Student: How does a binder hold a surface crowded with aspartates and glutamates, with a few aromatic rings among them? Burying those acids without partners costs energy. The target is a DUF4375 domain-containing protein from an unclassified Porphyromonas, and the binder is a nanobody, both numbered sequentially along the chain.

Target: MSTREKQLELITGLFCDLLRESNPNRLQVGLSDLFVQINPTTGEVSLFSDEDELLGSCTIFSWAKGNDSDYQAVVAEALPILREAVAILEQRGWWQHNLFERPFSVELVSQDFETIEELLFLDDDLVKVTTPLLQGLNEDLDKFLADLLGDLK

Starting nanobody: QVKLQQSGGGLVQPGGSLRLSCAASESILNAYRLGWYRQAPGNQRELVATIRSNGRTKYADSVKGRFTISRDNAKNTVYLQMNNLEPGDTAVYYCNLRVAVSFNERESYWGQGTQVTVSS

Here is the predicted structure of the unmutated complex.
């Protein structure tokens, strides 16, 4: 499995844990915004609610760049993976769960909690996903996603 | 420490309009989120509207199309324009300002509350 595929697996899993029945810390109340923040020192990726609660985290060591001056490099490396993870889950209907209260957004935020990129926006009949084409996913990745999504109930 | 001073509430008939103001004692330019919440007696505090530093706004379904949040950075003030008010809008309204202090450390400041009463 390539480095990109491992990172995608970790990020997709981080999102999926929000609803995973086996997760004792899964969402129990509605969520209107989901914020993704990356620590450029440790490579820790954290999910926060719109009430500033930590919802989950994972570490992607290659995203640890040492200090704040390298944050643009971290964003440039992470953003394609984050966009792809969000888009894959949207294609599979995962964001349709009623605990994601519309209007709902997923946003990558800076160290100062400023929006860097909107990864997903859902409002009534409007869905906005900012990602490149999903065509051409390899068979190994499709199997991984099917297995991951099959565990989410 | 930021202090938030609210004004603009009161009693209004159904269908009427009010504008709430919330003036900050310091610049709001480094606030990543400004918002209005409300709490009716016997209910939990609920989100009404937010505005982020990039200008993005969000509204509760119950107020969409009737309420508008805005900000004036030069006056360090956030506003809530409330049109076509209904008895269900009766509540104490609170403004909220959120700032980042450091990585993973955020602070939240609340106004004192402003009563809005919509009665026949």
């Amino acid at each position: 499995m390539s480095t990109r595929e491992k990172q995608l697996e970790l990020i997709t899993g981080l999102f999926c844990d929000l609803l995973r029945e086996s997760n004792p810390n899964r969402l129990q109340v509605g969520l209107s915004d989901l914020f993704v923040q990356i620590n450029p020192t440790t490579g820790e990726v954290s999910l926060f609610s719109d009430e500033d609660e930590l919802l989950g985290s994972c570490t992607i060591f290659s995203w640890a760049k040492g200090n704040d001056s390298d944050y643009q490099a971290v964003v440039a490396e992470a953003l394609p993976i984050l966009r792809e993870a969000v888009a894959i889950l949207e294609q599979r209907g995962w964001w349709q769960h009623n605990l994601f209260e519309r209007p709902f957004s997923v946003e990558l935020v800076s160290q100062d909690f400023e929006t860097i990129e909107e990864l997903l926006f859902l409002d009534d009949d409007l869905v906005k996903v900012t990602t490149p084409l999903l065509q051409g996913l390899n068979e190994d990745l499709d199997k991984f996603l099917a297995d991951l999504l099959g565990d989410l109930k | 420490q930021v202090k938030l001073q609210q004004s603009g509430g009161g009693l209004v008939q159904p269908g009427g309009s009010l504008r709430l103001s919330c003036a900050a004692s310091e610049s709001i330019l480094n606030a990543y989120r400004l918002g209005w919440y409300r709490q009716a007696p016997g209910n939990q505090r609920e989100l009404v509207a937010t505005i982020r530093s990039n200008g993005r706004t969000k509204y509760a379904d119950s107020v969409k199309g009737r309420f508008t949040i805005s900000r004036d950075n030069a006056k360090n003030t956030v506003y809530l324009q409330m049109n076509n008010l209904e008895p269900g809008d009766t509540a104490v309204y609170y403004c909220n300002l959120r700032v980042a202090v450091s990585f993973n450390e955020r602070e939240s400041y609340w106004g004192q509350g402003t009563q809005v009463t919509v009665s026949s």

Tutor: Both charge and shape need considering. All structures and binding changes here are computed predictions, unconfirmed by measurement. Every edit is to the nanobody, and each variant is compared with the reference, the best design so far.

Student: Should I prioritize tryptophan in place of Phe103, in CDR3?

Tutor: Yes, predicted binding rises, and this becomes the reference. Phenylalanine rests against target Gln37, Ile38, Asn39, Pro40 and Gln111. Tryptophan keeps these, reaches target Tyr71 and Asp68, and hydrogen-bonds to the aspartate. A larger ring with an NH donor apparently suits this partly polar patch.

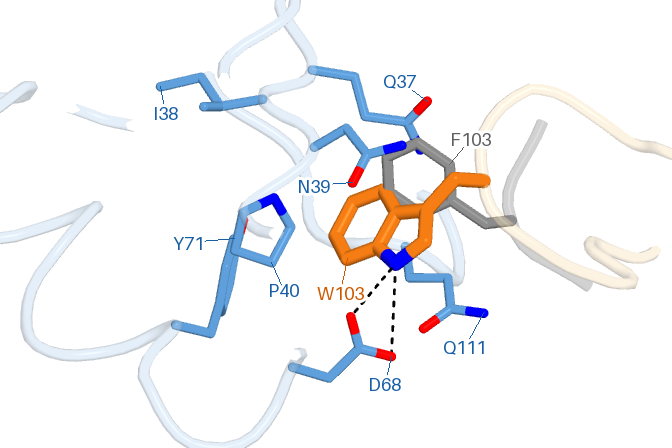
Tryptophan in place of Phe103 near target Pro40, Asp68 and Tyr71, with the old side chain gray, the new orange and target residues blue. The close-ups each come from a single predicted structure, whose polar contacts are dashed; the text follows the consensus of the predictions, so the two can differ.

Student: Does tryptophan in place of Ser53 in CDR2, with tyrosine in place of Arg106 in CDR3, weaken binding?

Tutor: Yes, sharply in the prediction, with no reliable pose. Ser53 only grazes target Phe113 and Glu114, while Arg106 lies against target Phe48 and Phe113. Added bulk or lost charge could be responsible.

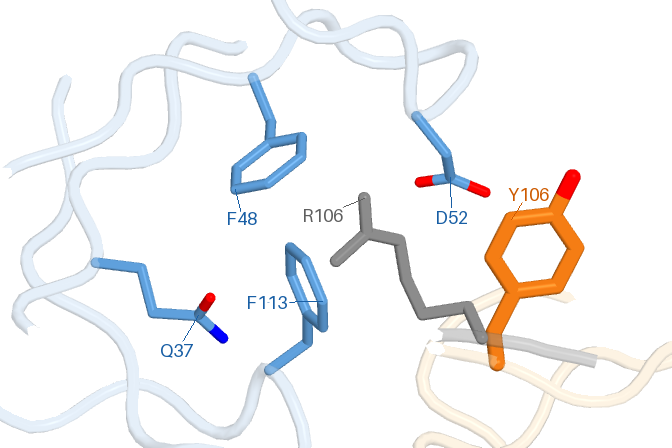
Tyrosine in place of Arg106, with target Phe48, Asp52 and Phe113.

Student: Does a CDR3 variant with aspartate in place of Val101 and leucine in place of Arg106 retain, exceed or fall short of the reference's binding?

Tutor: It is predicted to fall far short, and cannot be placed confidently. Val101 merely brushes target Gln111, and Arg106 covers the target's phenylalanines. Both edits make the loop more negative, which plausibly disfavors an acidic partner.

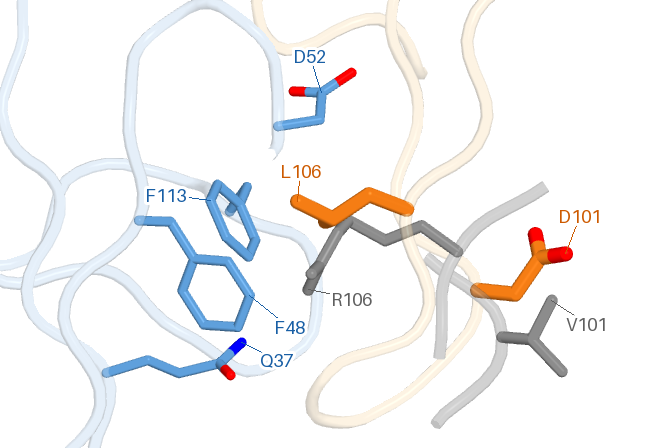
Leucine in place of Arg106 and aspartate in place of Val101, with target Phe48, Asp52 and Phe113.

Student: Assume tyrosine in place of Arg52 and leucine in place of Ser53, both in CDR2. Is binding predicted to drop?

Tutor: Yes, steeply, and no dependable pose emerges. Arg52 forms salt bridges with target Asp33 and Glu107 and leans on target Phe35. Tyrosine cannot replace that charge, though leucine beside target Glu114 may also contribute.

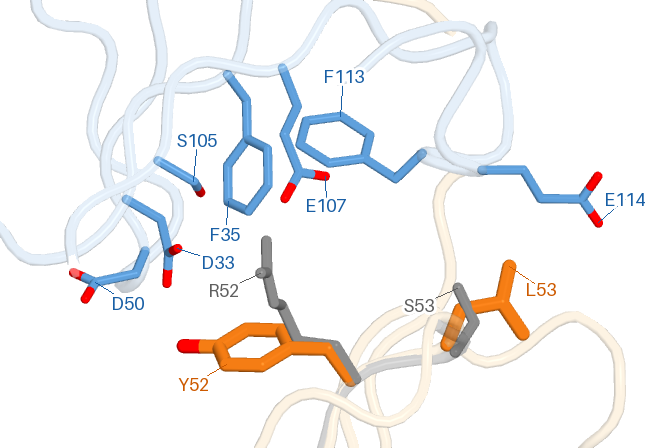
Tyrosine in place of Arg52 and leucine in place of Ser53, overlaid on the reference pose near target Asp33, Phe35 and Glu107.

Student: Would threonine in place of Arg33 in CDR1, with tryptophan in place of Ser53, strengthen the grip?

Tutor: No, the modelled grip is much weaker and the placement uncertain. Arg33 hydrogen-bonds to the backbone of target Asp50 and pairs with target Glu51, probably beyond threonine's reach. Tryptophan at 53 again accompanies a loss, but never appears alone.

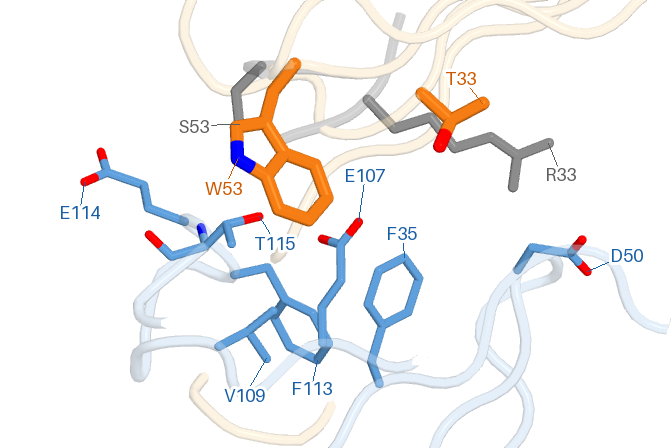
Tryptophan in place of Ser53 and threonine in place of Arg33, with target Asp50, Phe113 and Glu114.

Student: Is arginine in place of Asn54, in CDR2, worth prioritizing?

Tutor: No, predicted binding falls heavily, leaving no trustworthy pose. Asn54 scarcely meets target Glu107 and Thr115, so lost contacts don't explain this. Evidently a positive charge near an acid is no guarantee.

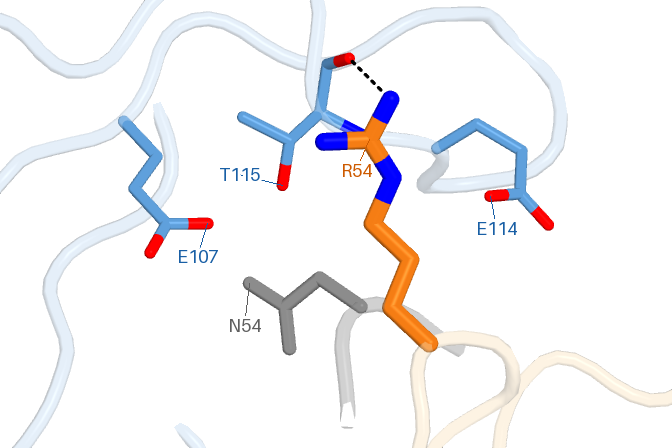
Arginine in place of Asn54, with target Glu107, Glu114 and Thr115.

Student: Does arginine in place of Tyr32 in CDR1, with methionine in place of Arg98 in CDR3, weaken binding?

Tutor: Yes, greatly by prediction, and the pose is unresolved. Tyr32 hydrogen-bonds to target Asp52 and sits against target Phe113, while Arg98 bridges to target Glu51 and Asp52. The new arginine seemingly cannot compensate for disturbing these partners of Asp52.

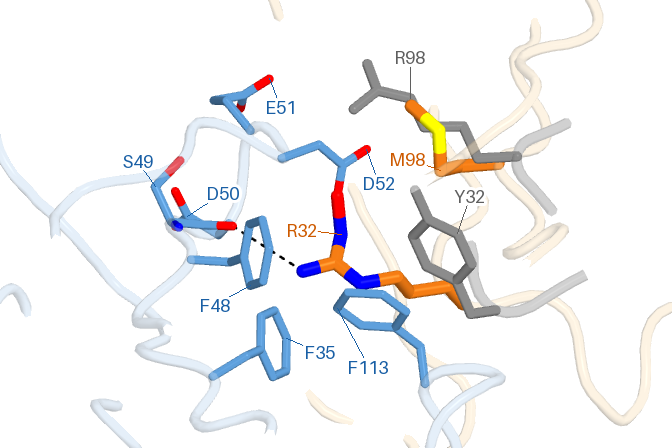
Arginine in place of Tyr32 and methionine in place of Arg98, with target Glu51, Asp52 and Phe113.

Student: How does lysine in place of Tyr32, with phenylalanine in place of Arg56 in CDR2, compare with the reference?

Tutor: Its computed binding falls far short, without a credible pose. Arg56 pairs with target Glu107 and Glu118 and hydrogen-bonds to target Ser105. Phenylalanine can do neither, and lysine lacks Tyr32's ring, so either edit could matter.

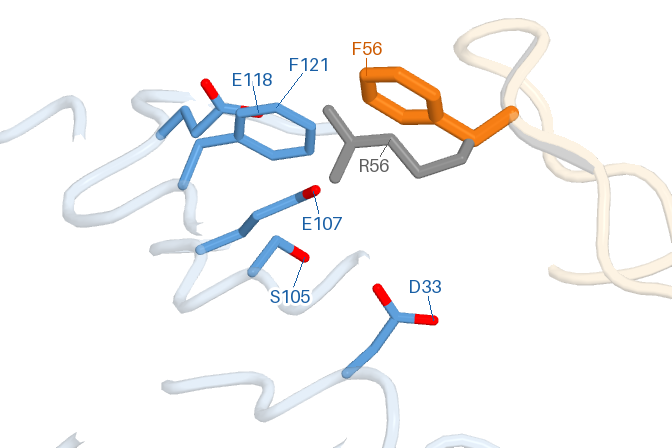
Phenylalanine in place of Arg56, overlaid on the reference pose near target Ser105, Glu107 and Glu118.

Student: Assume glycine in place of both Ser102 and Asn104, in CDR3. Is binding predicted to drop?

Tutor: No, it is predicted to rise, and both glycines join the reference. Position 102 still just skims target Gln111. Position 104 trades a hydrogen bond to target Glu44 for one from its backbone to target Gln37, and Arg106 gains packing against target Asp52. Glycines flanking Trp103 may let the loop settle, though their contributions cannot be separated.

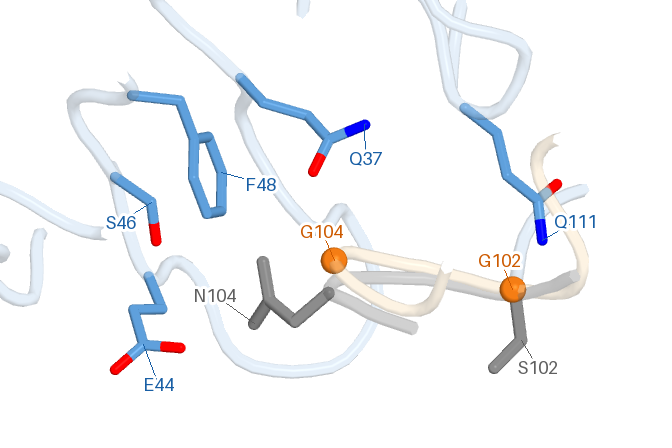
Glycine in place of Asn104 and Ser102, with target Gln37, Glu44 and Gln111.

Student: Would phenylalanine in place of Tyr32, with lysine in place of Ser53, strengthen the grip?

Tutor: No, it is predicted to weaken. Lysine replaces serine's hydrogen bond to target Glu114 with salt bridges to that residue and target Asp112. Phenylalanine keeps the ring packing but loses the hydrogen bond to target Asp52. Arg52 and Arg98 also lose salt bridges, to target Glu107 and Glu51 respectively. These losses may outweigh the gains.

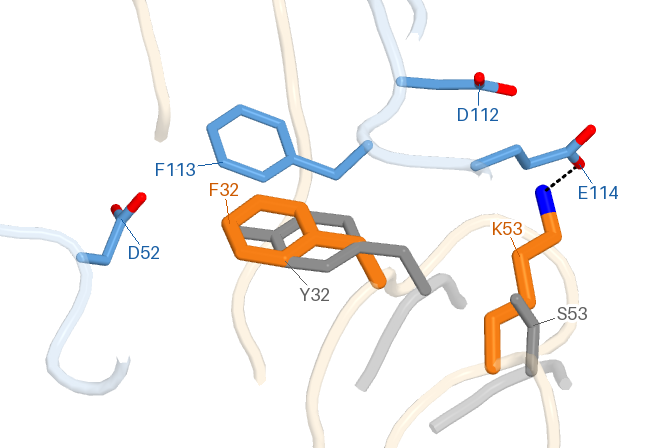
Phenylalanine in place of Tyr32 and lysine in place of Ser53, with target Asp52, Asp112 and Glu114.

Student: Should I prioritize leucine in place of Arg33, with lysine in place of Ser53?

Tutor: Yes, predicted binding rises greatly, making this the reference. Leucine gives up arginine's hydrogen bond to the target Asp50 backbone and rests on target Asp52, while lysine pairs with target Glu114. The pose shifts: framework Leu47 meets target Glu51, Arg56 meets target Asp33, and both Arg52 and Arg56 lose their bridges to target Glu107. The benefit may lie in this reseating. Since Lys53 appears in both a loss and a gain, its companion edit seems to matter.

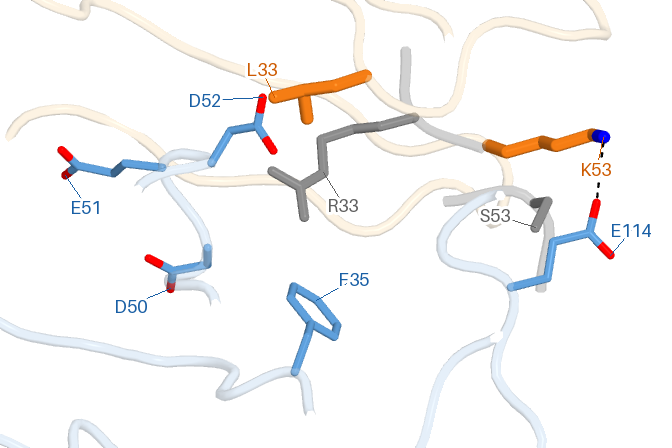
Leucine in place of Arg33 and lysine in place of Ser53, with target Asp50, Asp52 and Glu114.

Student: Does tyrosine in place of Lys53 weaken binding?

Tutor: Yes, the predicted loss is large. Tyrosine lies against target Glu114 and hydrogen-bonds to the backbone of target Thr115, but the salt bridge disappears, as does Leu33's contact with target Asp52. This lone edit suggests that a charged partner suits Glu114 better than a ring.

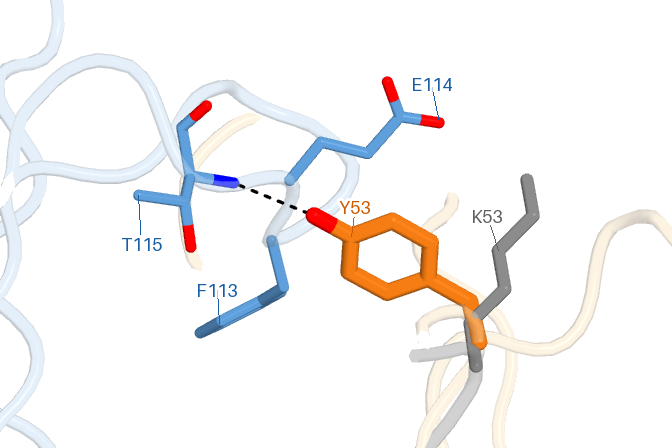
Tyrosine in place of Lys53, with target Phe113, Glu114 and Thr115.

Student: Does tyrosine in place of Lys58 in CDR2, with glycine in place of Arg106, match the reference?

Tutor: It falls far short in predicted binding, with no convincing pose. Lys58 bridges to target Asp50 and Glu51 and hydrogen-bonds to the target Gly30 backbone. Arg106 now pairs with target Asp52. Both edits withdraw charge from the same acidic loop, a likely cause.

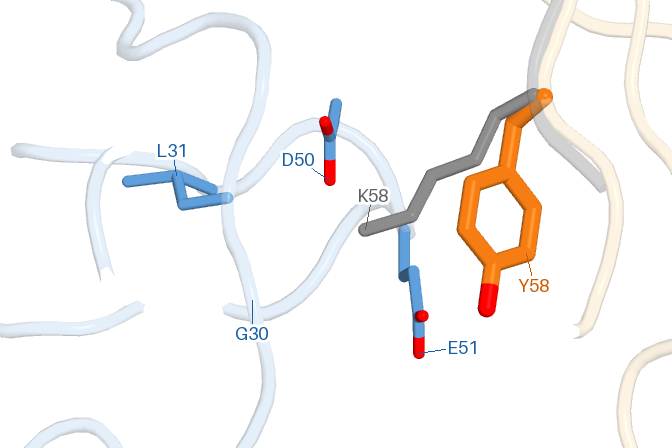
Tyrosine in place of Lys58, overlaid on the reference pose near target Gly30, Asp50 and Glu51.

Student: Assume phenylalanine in place of Tyr32 and isoleucine in place of Arg106. Should I expect a drop?

Tutor: Yes, a large one is predicted. Phenylalanine adds contact with target Asp112 but cannot hydrogen-bond to target Asp52. Isoleucine keeps target Phe113 while losing Phe48 and arginine's bonds to Asp52. The binder's Arg52 picks up that aspartate, apparently without making good the loss.

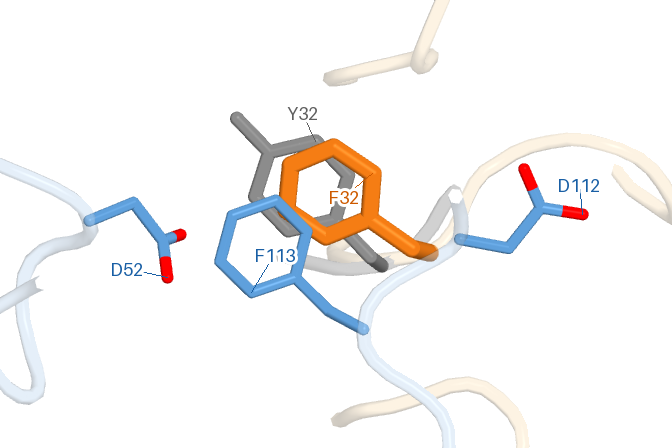
Phenylalanine in place of Tyr32, with target Asp52, Asp112 and Phe113.

Student: Would tyrosine in place of Arg56, with glutamate in place of Gly104, strengthen the grip?

Tutor: No, the computed grip weakens greatly, and the pose is doubtful. Arg56 now pairs with target Asp33 and hydrogen-bonds to the target Pro103 backbone. Tyrosine forfeits the charge, while glutamate might repel the target or disturb Gly104's backbone bond to target Gln37.

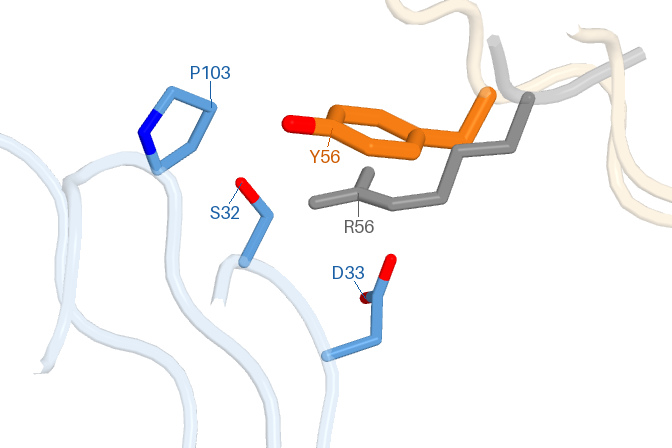
Tyrosine in place of Arg56, with target Ser32, Asp33 and Pro103.

Student: Should phenylalanine in place of Arg56, with isoleucine in place of Gly102, be a priority?

Tutor: No, predicted binding plunges, and no firm placement emerges. Phenylalanine offers target Asp33 no polar partner. Gly102 hardly reaches target Gln111, but branched isoleucine could restrict the loop.

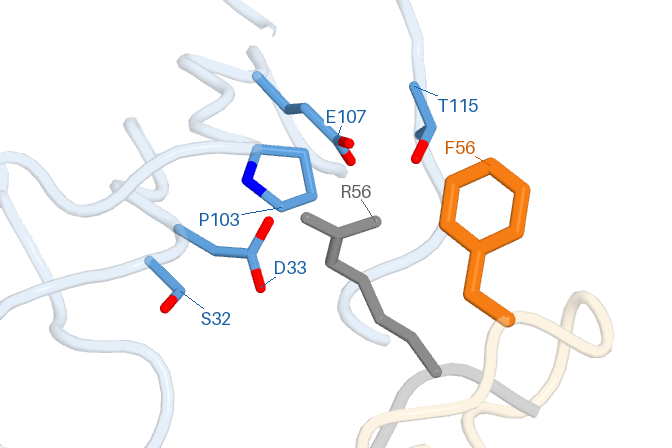
Phenylalanine in place of Arg56, with target Ser32, Asp33 and Pro103.

Student: Does tyrosine in place of Arg56, with valine in place of Arg98, weaken binding?

Tutor: Yes, severely in the prediction, with the pose undetermined. These arginines form salt bridges to target Asp33 and Asp52 respectively, which neutral replacements cannot. Rings at 56 consistently accompany losses, although always alongside another edit.

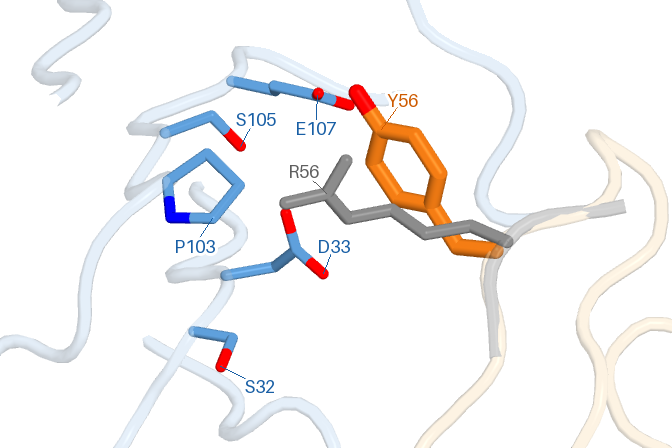
Tyrosine in place of Arg56, overlaid on the reference pose near target Asp33 and Pro103.

Student: With arginine in place of Tyr32 and phenylalanine in place of Arg52, is the reference's binding retained, exceeded or missed?

Tutor: It is missed by a wide predicted margin, without a reliable pose. Tyr32 engages target Asp52 and Phe113, while Arg52 touches target Phe35 and hydrogen-bonds to the target Asp50 backbone. Net charge is unchanged, suggesting that where the ring and the charge sit matters.

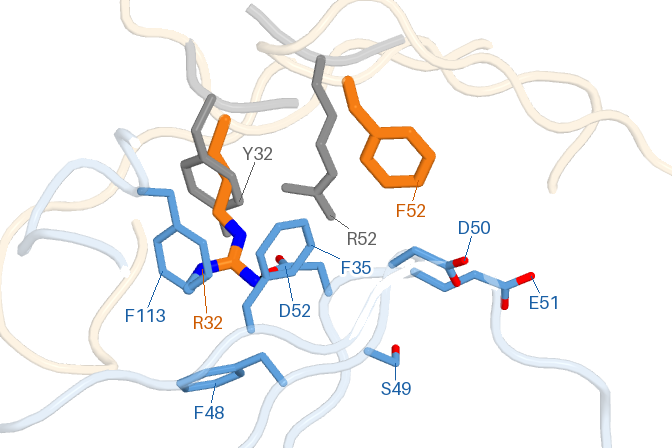
Arginine in place of Tyr32 and phenylalanine in place of Arg52, with target Phe35, Asp50, Asp52 and Phe113.

Student: Which design is best overall?

Tutor: The one carrying Leu33, Lys53, Gly102, Trp103 and Gly104. Its predicted binding is far better than the starting nanobody's, and its interface is modelled with confidence.

Final nanobody: QVKLQQSGGGLVQPGGSLRLSCAASESILNAYLLGWYRQAPGNQRELVATIRKNGRTKYADSVKGRFTISRDNAKNTVYLQMNNLEPGDTAVYYCNLRVAVGWGERESYWGQGTQVTVSS

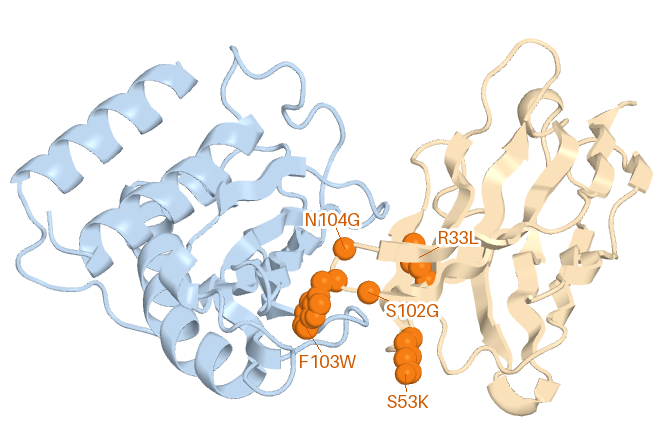
The final complex, with the target pale blue, the binder pale orange and side chains differing from the start as orange spheres.

Student: So what does this target want from a binder?

Tutor: The predictions favor well-placed positive side chains: Lys53 for target Glu114, Arg56 for target Asp33, Lys58 for target Asp50 and Glu51, and Arg98 and Arg106 for target Asp52. They also favor side chains that both pack and hydrogen-bond: Tyr32 at target Asp52 and Phe113, Arg52 at target Phe35 and Asp50, and Trp103 at target Tyr71 and Asp68. Glycines suit the flanks of Trp103, and leucine suits position 33 alongside Lys53.

They disfavor neutral replacements for the retained basic residues, loss of Tyr32's hydroxyl, large uncharged residues at 53, acids added to CDR3, and arginine at 54. Only Trp103, Arg54 and Tyr53 are judged as single edits, so the other preferences are inferences from paired edits and modelled contacts.